A phenylalanine near the C-terminus of the DnaC-like helicase loader is the landmark of this site: several side chains of the starting design, a 72-residue minibinder, gather around its ring.

Target sequence: MNRDQIIRLLQVVQAYDNRTIDGITINAWATAAQIARWRPDAAEAAVHAHYATSTAWLMPGHVTERIRLASRQPAPADEVLALEKKPASPERRAELMAQIRKFADRKAMP

Starting binder sequence: SHPMSIKEYFEMNLKILLKLSKIFKKSKIKQAYIKEAKDLLKIIYKEEKVSDDDKYELIPVLISKTIINLFN

Predicted structure:
Amino acid sequence: MNRDQIIRLLQVVQAYDNRTIDGITINAWATAAQIARWRPDAAEAAVHAHYATSTAWLMPGHVTERIRLASRQPAPADEVLALEKKPASPERRAELMAQIRKFADRKAMP
Amino acid sequence: SHPMSIKEYFEMNLKILLKLSKIFKKSKIKQAYIKEAKDLLKIIYKEEKVSDDDKYELIPVLISKTIINLFN
Repeated sequence: MNRDQIIRLLQVVQAYDNRTIDGITINAWATAAQIARWRPDAAEAAVHAHYATSTAWLMPGHVTERIRLASRQPAPADEVLALEKKPASPERRAELMAQIRKFADRKAMP
Repeated sequence: SHPMSIKEYFEMNLKILLKLSKIFKKSKIKQAYIKEAKDLLKIIYKEEKVSDDDKYELIPVLISKTIINLFN
């Protein structure tokens, strides 16, 4: 999603919960949208679906989860991985994932 | 269905980390954390023993957890 699409999405959110839209919020939601690969139409539908059934404060994780539920996808990358099974090092991939998890577990950031 | 190239994806995520660094400019602890995230992003991108598909899976995990921990 581009910046204008993120602003539009946040305006839909603001219509429900009256949250402030500022540069930090726009950047954070743009980042979440890039990481989770939100399509604009799916993200907008997820906001409406969330507030149709919940009063919980909407976080990007709620949008991602609703997009996944709406798509009813099995575990991702099933078909693509079968077509592109390059001889990578599973040990190296696991080592990199472990480094990411160790890095993330240092959440003692005051 | 036409994803960014891995190079374009890496550059986009690097710019995200740079923007976070500017937001948290006054926190030396958060600066060090972002620097470490940036270094790990480069390691993943340059790794020749993992496929581009693996990089597309690893990079979002790194960036997502970095953002979560910065904003708490």

That ring is target Phe103. Binder helices 2 and 3 cover it, along with target Leu96, Met97 and Ile100, while acidic binder residues pair with target Arg92, Arg93 and Arg106. Every structure here, and every gain, loss or tie, is a computed estimate rather than a measurement. All mutations are in the binder.

## Step 1: Met12→Phe

According to the prediction, Met12→Phe makes the binder no better or worse at holding the target. The pose shifts, but neither side chain at this helix 1 position finds a steady partner. The starting design remains the running best.

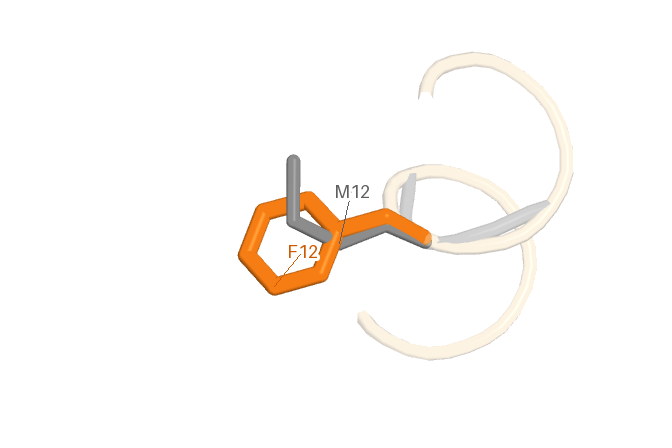
Met12→Phe, with the old binder laid onto the new pose, the old side chain gray and the new one orange; target residues, blue in close-ups, are too distant to appear. These views use one predicted model apiece and draw its polar contacts as dashes; the discussion ignores those that don't recur across predictions.

## Step 2: Ser64→Lys

If Ser64→Lys is introduced, the computed verdict for binding is no change. The pose moves, but this helix 3 position has no lasting target contact before or after, and the mutation is dropped.

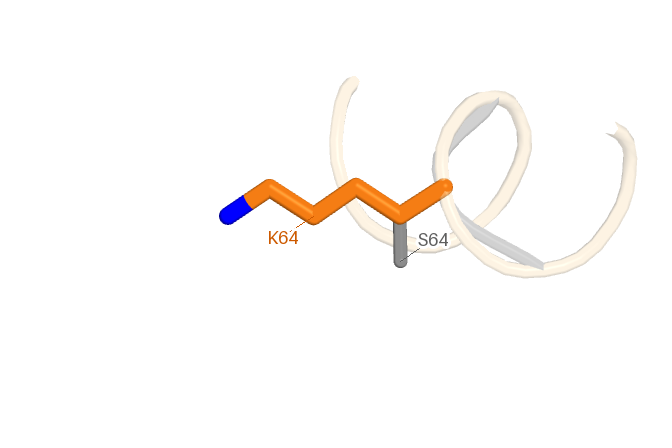
Ser64→Lys, with the old binder laid onto the new pose and no target residue near enough to draw.

## Step 3: Pro3→Ser + Tyr33→Phe + Glu47→Asp + Phe71→Arg

This combination goes down as a predicted improvement on the running best. In the N-terminal loop, Ser3 hydrogen-bonds to target Glu65 and rests against Arg68. In the C-terminal loop, Arg71 forms a salt bridge with target Asp22 and hydrogen-bonds to Thr25 and the Thr20 backbone. Neither Pro3 nor Phe71 has a steady partner. Phe33 stays on target Phe103 but gives up tyrosine's hydrogen bond to its backbone, and Asp47 preserves the contacts with target Arg92 and Leu96.

The pose shifts too, bringing binder Met4, Glu8 and Tyr9 onto target Thr64, Arg68 and Gly61, respectively. The wider footprint probably explains the gain, though no single mutation can take the credit. All four carry forward.

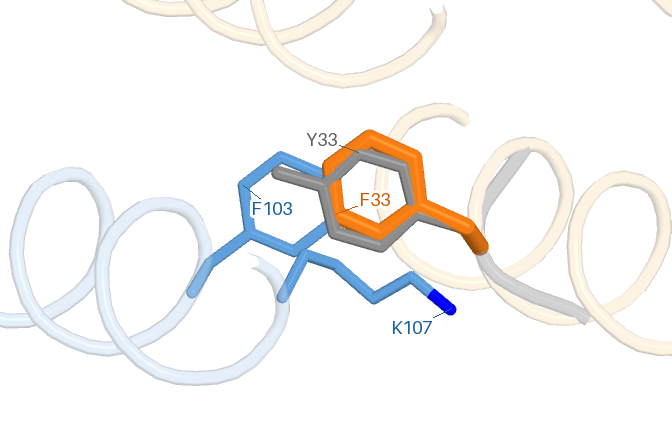
Tyr33→Phe beside target Phe103 and Lys107, with the old binder laid onto the new pose.

## Step 4: Ser64→Lys

The prediction has Ser64→Lys making the binder better at holding the target. In the current pose Ser64 already meets target Met59, and lysine reaches Trp57 as well, plausibly because its long hydrocarbon stem suits an aromatic ring. Binder Leu20 also picks up target Ile24, while Arg71 loses its hydrogen bond to target Thr20. Lys64 is kept: a mutation that is neutral in step 2 can pay off once it has a surface within reach.

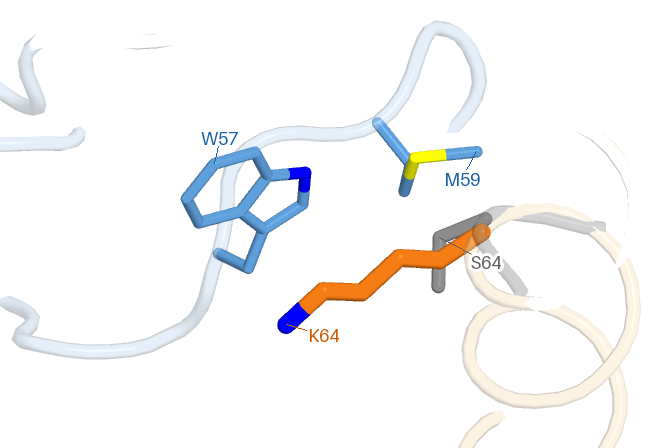
Ser64→Lys with target Trp57 and Met59.

## Step 5: Phe33→Tyr + Lys49→Tyr + Lys64→Ser + Arg71→Phe

With these four introduced, the predicted verdict for binding is severe impairment. Ser64 and Phe71 lose the contacts made by lysine and arginine, the pose shifts, and binder Ser3 leaves target Glu65 and Arg68. Tyr33 regains its hydrogen bond to target Phe103, and Tyr49 retains lysine's contacts with target Ser89 and Arg92. The shrunken footprint is the likely cause, and the set is rejected.

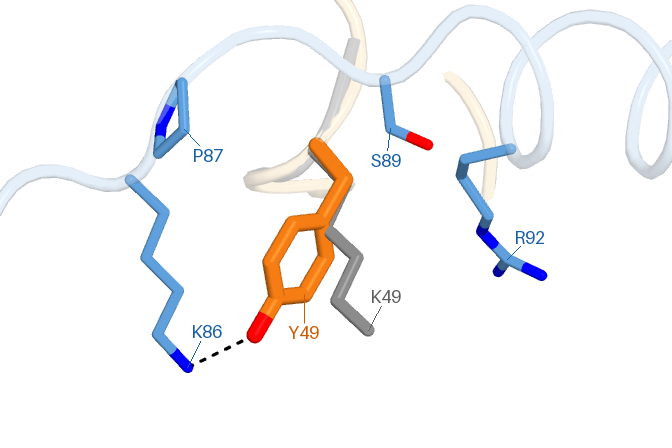
Lys49→Tyr near target Lys86, Pro87, Ser89 and Arg92, with the old binder laid onto the new pose.

## Step 6: Arg71→Asn

Arg71→Asn registers as a predicted regression from the running best. Asparagine hydrogen-bonds to target Asp22 and touches Ile24, but the Asp22 salt bridge and the Thr20 contact disappear. Elsewhere, binder Leu20 leaves target Ile24 and binder Glu48 pairs with target Lys86. A neutral hydrogen bond seems a poor substitute for the charge pair, so Arg71 stays.

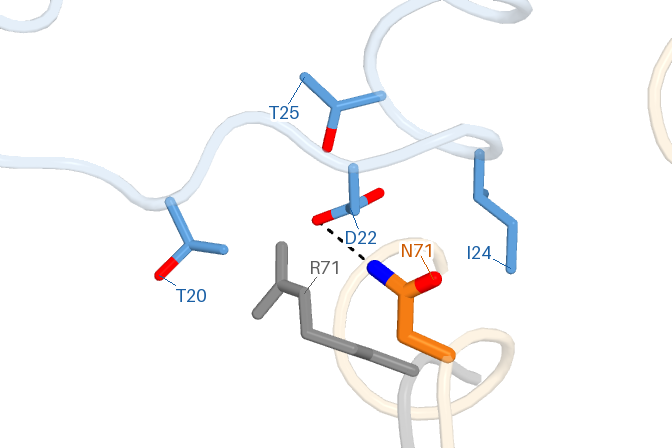
Arg71→Asn with target Thr20, Asp22, Ile24 and Thr25.

## Step 7: His2→Asn + Ser3→Tyr + Phe33→Tyr + Asp54→Glu

As modelled, this set makes the binder far worse at holding the target. In the running best, His2 and Ser3 sit at target Glu65, Phe33 at target Phe103, and Asp54 pairs with target Arg93. The variant cannot be placed reliably, so its contacts are unknown and the blame cannot be divided. It is discarded.

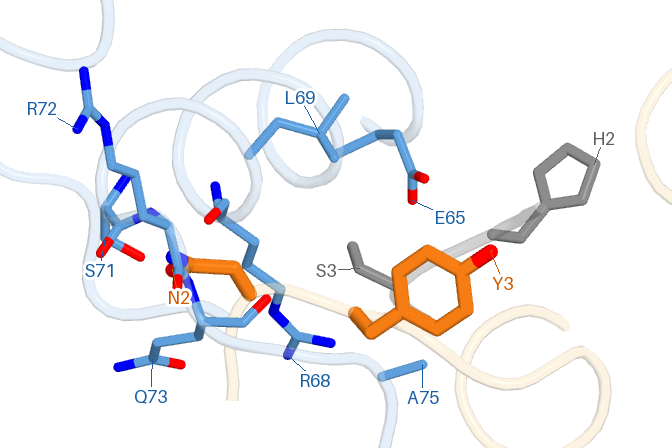
Ser3→Tyr + His2→Asn laid onto the earlier pose, near target residues including Glu65, Arg68 and Leu69.

## Step 8: Ser51→Asp

If Ser51→Asp is introduced, binding is expected to suffer badly. This loop serine only grazes target Ala88, and the variant has no dependable pose, so contacts do not explain the size of the loss. Perhaps the loop tolerates extra charge or bulk poorly. Serine stays.

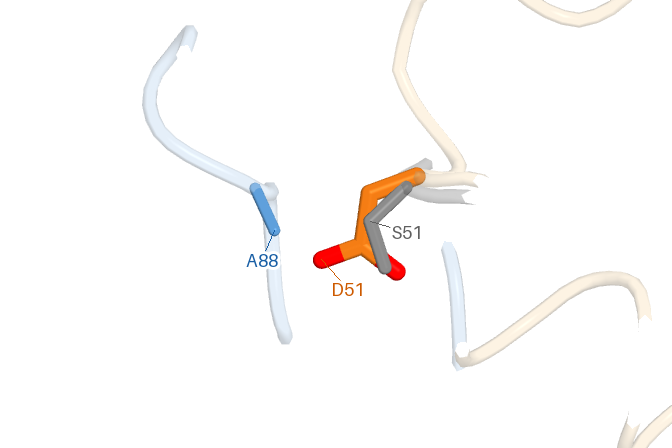
Ser51→Asp laid onto the earlier pose beside target Ala88.

## Step 9: Ser3→Arg + Met12→Thr + Asp47→Tyr + Lys49→Val

This group comes out as a large predicted regression from the running best, and is dropped. No trustworthy complex emerges. Tyr47 cannot replace aspartate's salt bridge to target Arg92, and Arg3 would bring positive charge near target Arg68. Both are plausible liabilities, but they cannot be separated from the changes at lightly engaged Met12 or at Lys49, which lies against target Arg92.

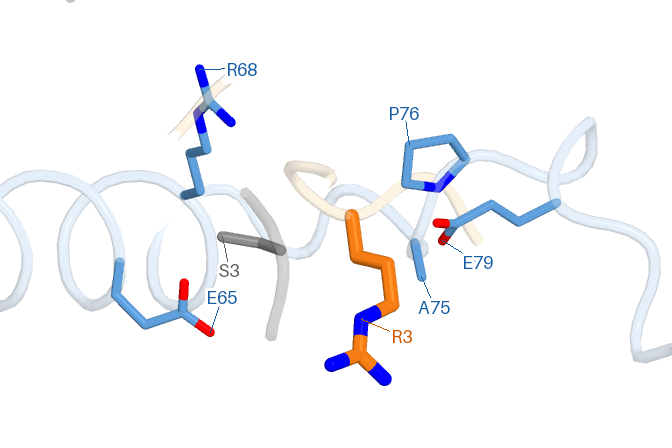
Ser3→Arg laid onto the earlier pose, near target residues including Glu65, Arg68 and Glu79.

## Step 10: Met12→Phe

According to the prediction, Met12→Phe makes the binder far better at holding the target. Methionine merely brushes target Ala32, Ile35 and Gly61, whereas phenylalanine settles against these plus Pro60 and Thr64. The broad, rigid ring appears to fill a largely nonpolar hollow that it does not engage in step 1.

Nearby, binder His2, Met4 and Tyr9 gain contacts with target Glu65 as Ser3 loses a hydrogen bond to it, and binder Ile16 and Leu20 release target Thr31 and Ile24. Phe12 joins the running best.

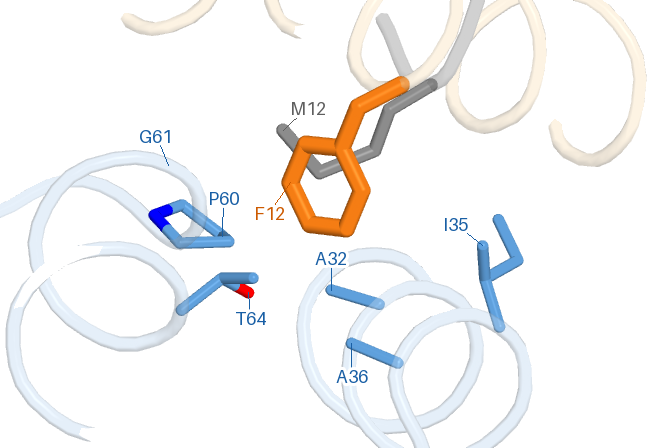
Met12→Phe among target Ala32, Ile35, Ala36, Pro60, Gly61 and Thr64.

## Step 11: Phe33→Tyr + Glu36→Lys + Asn69→Ile + Arg71→Phe

When these go in, the computed verdict for binding is heavy impairment, with no credible pose. Lys36 reverses the charge facing target Arg106, Ile69 lacks the amide that hydrogen-bonds to the backbone of target Ala104, and Phe71 cannot pair with target Asp22. Any of these, or the hydroxyl added beside target Phe103, could contribute. None is kept.

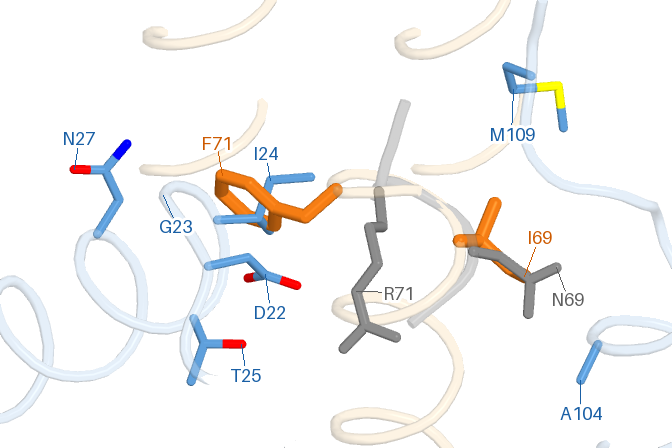
Arg71→Phe + Asn69→Ile laid onto the earlier pose, near target residues including Asp22, Ile24, Ala104 and Met109.

## Step 12: Asp52→Thr

Asp52→Thr goes down as no predicted change from the running best. Neither residue at this helix 3 position holds onto the target, which fits the tie, although binder Phe12 loses touch with target Thr64. Asp52 remains.

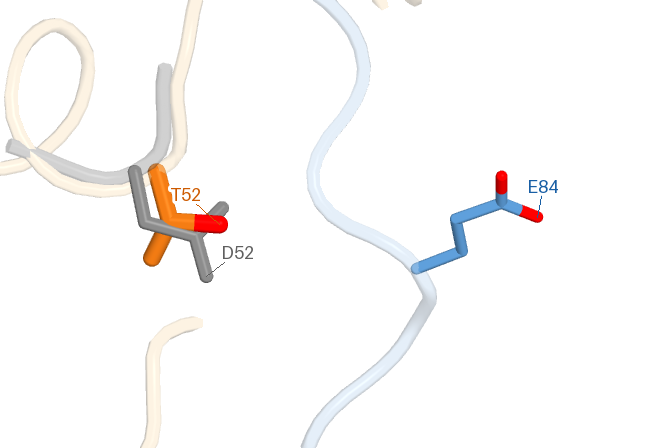
Asp52→Thr near target Glu84.

## Step 13: Leu20→Asp

By the prediction, Leu20→Asp leaves the binder much worse at holding the target. Leucine, in helix 1, lies against target Ala28, while the variant has no reliable placement. A carboxylate is probably costly to bury on this nonpolar surface and may also weaken the helix. Leucine stays.

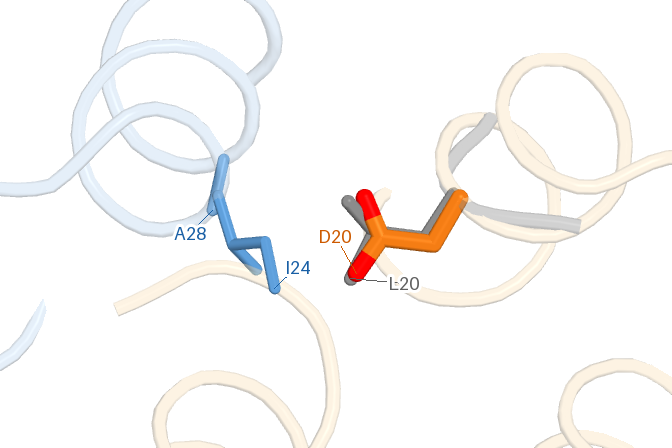
Leu20→Asp laid onto the earlier pose beside target Ile24 and Ala28.

## Step 14: Glu8→Ala + Ile29→Glu + Val50→Thr + Asp52→Ser

If this set is introduced, the expected verdict for binding is no change. Ala8 loses the salt bridge to target Arg68, Glu29 loses a glancing contact with target Met109, and Thr50 keeps target Leu96 but leaves Arg92 and Arg93. Position 52 remains unengaged, and binder Lys49 loses its backbone hydrogen bond to target Ser89. These contacts look dispensable, at least in this combination. The running best stands.

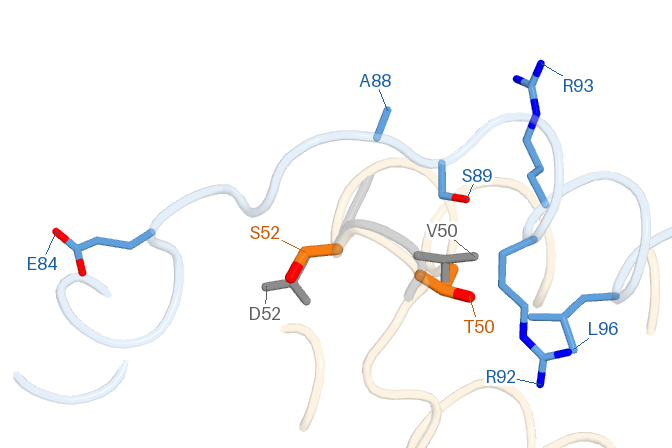
Val50→Thr + Asp52→Ser near target residues including Ser89, Arg92, Arg93 and Leu96.

## Step 15: Ser51→Val

Ser51→Val registers as a steep predicted regression from the running best. Valine contacts target Lys86 and Ala88, where serine only skims Ala88, yet binder His2 and Tyr9 lose packing against target Glu65, and Phe12 against target Thr64. Local contacts do not explain the drop. Since aspartate also fares badly, the loop may need serine's small size or backbone preferences, and serine is retained.

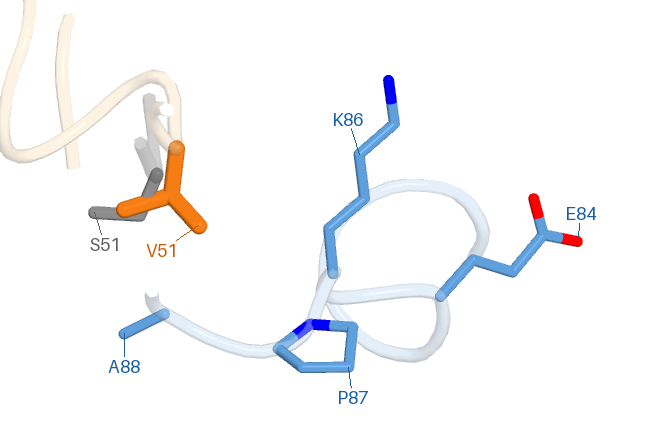
Ser51→Val with target Glu84, Lys86, Pro87 and Ala88.

## Step 16: Ala37→Leu

As computed, Ala37→Leu makes the binder worse at holding the target. Both residues touch target Phe103 from helix 2, but with leucine, binder Leu62 loses that ring and Asn69 loses packing against target Ala104, although binder Lys65 gains target Ile100. The extra bulk probably crowds an already filled space. Alanine stays.

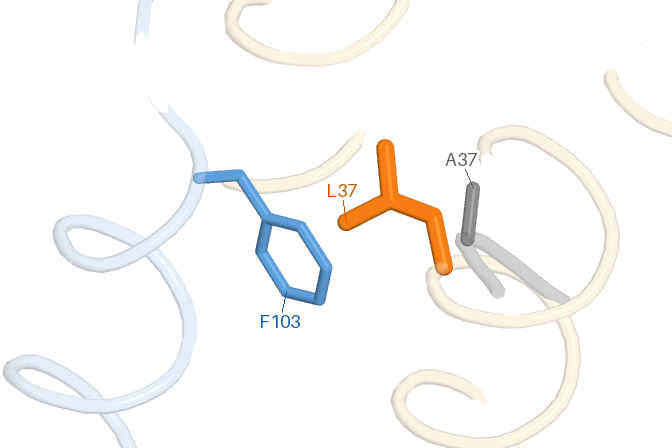
Ala37→Leu against target Phe103.

## Step 17: Lys15→Arg + Asp47→Glu + Pro60→Phe + Lys64→Val

With these introduced, the predicted verdict for binding is severe impairment, and the set is rejected. The variant's pose is too uncertain to read. Glu47 pairs with target Arg92 in the starting design, so it seems the least likely culprit. The others replace residues lying against target Ile35 (binder Lys15), Met59 and His62 (binder Pro60), and Trp57 and Met59 (binder Lys64), but none is isolated.

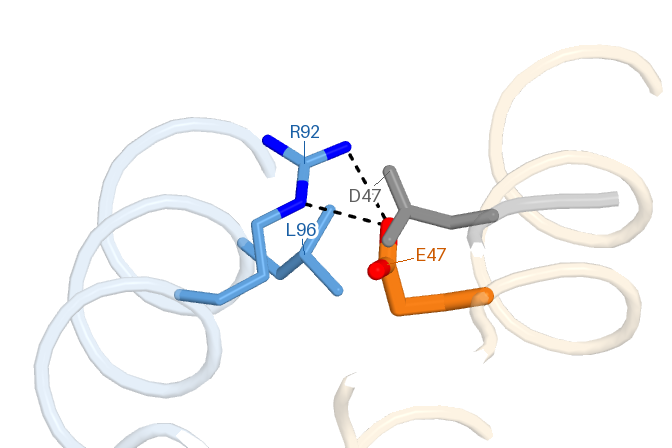
Asp47→Glu with target Arg92 and Leu96.

## What the target wants

The overall best is the step 10 design, predicted to bind far better than the start and with a confidently modelled interface. It carries Pro3→Ser + Met12→Phe + Tyr33→Phe + Glu47→Asp + Ser64→Lys + Phe71→Arg.

Final binder sequence: SHSMSIKEYFEFNLKILLKLSKIFKKSKIKQAFIKEAKDLLKIIYKDEKVSDDDKYELIPVLIKKTIINLRN

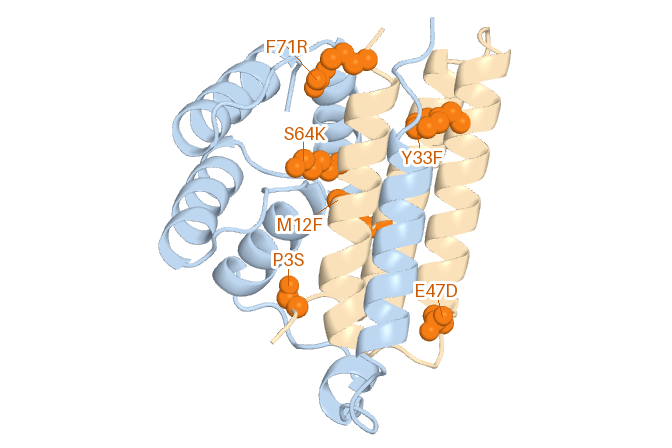
The final complex, with the target pale blue, the binder pale orange and the side chains that differ from the start as orange spheres.

The predictions favor a nonpolar face over target Leu96, Met97, Ile100 and Phe103, supplied by binder Phe33, Leu40, Ile44, Leu58, Val61 and Leu62, with a small alanine at 37. Acidic residues at binder positions 36, 47, 54 and 57 meet the flanking arginines, though none is tested alone.

They also favor gripping the target beyond that helix. The clearest evidence is for an aromatic ring at binder position 12 between target Ala32, Ile35 and Pro60, lysine at 64 against target Trp57 and Met59, and arginine at 71 opposite target Asp22. Binder Ser3 adds hydrogen bonds to target Glu65, but is only ever changed alongside other residues.

The predictions argue against an acid in place of binder Leu20, extra bulk at 37, losing the charge at 71, and aspartate or valine in place of Ser51. They also favor retrying neutral mutations after the pose changes, since Phe12 and Lys64 help only once their positions meet the target.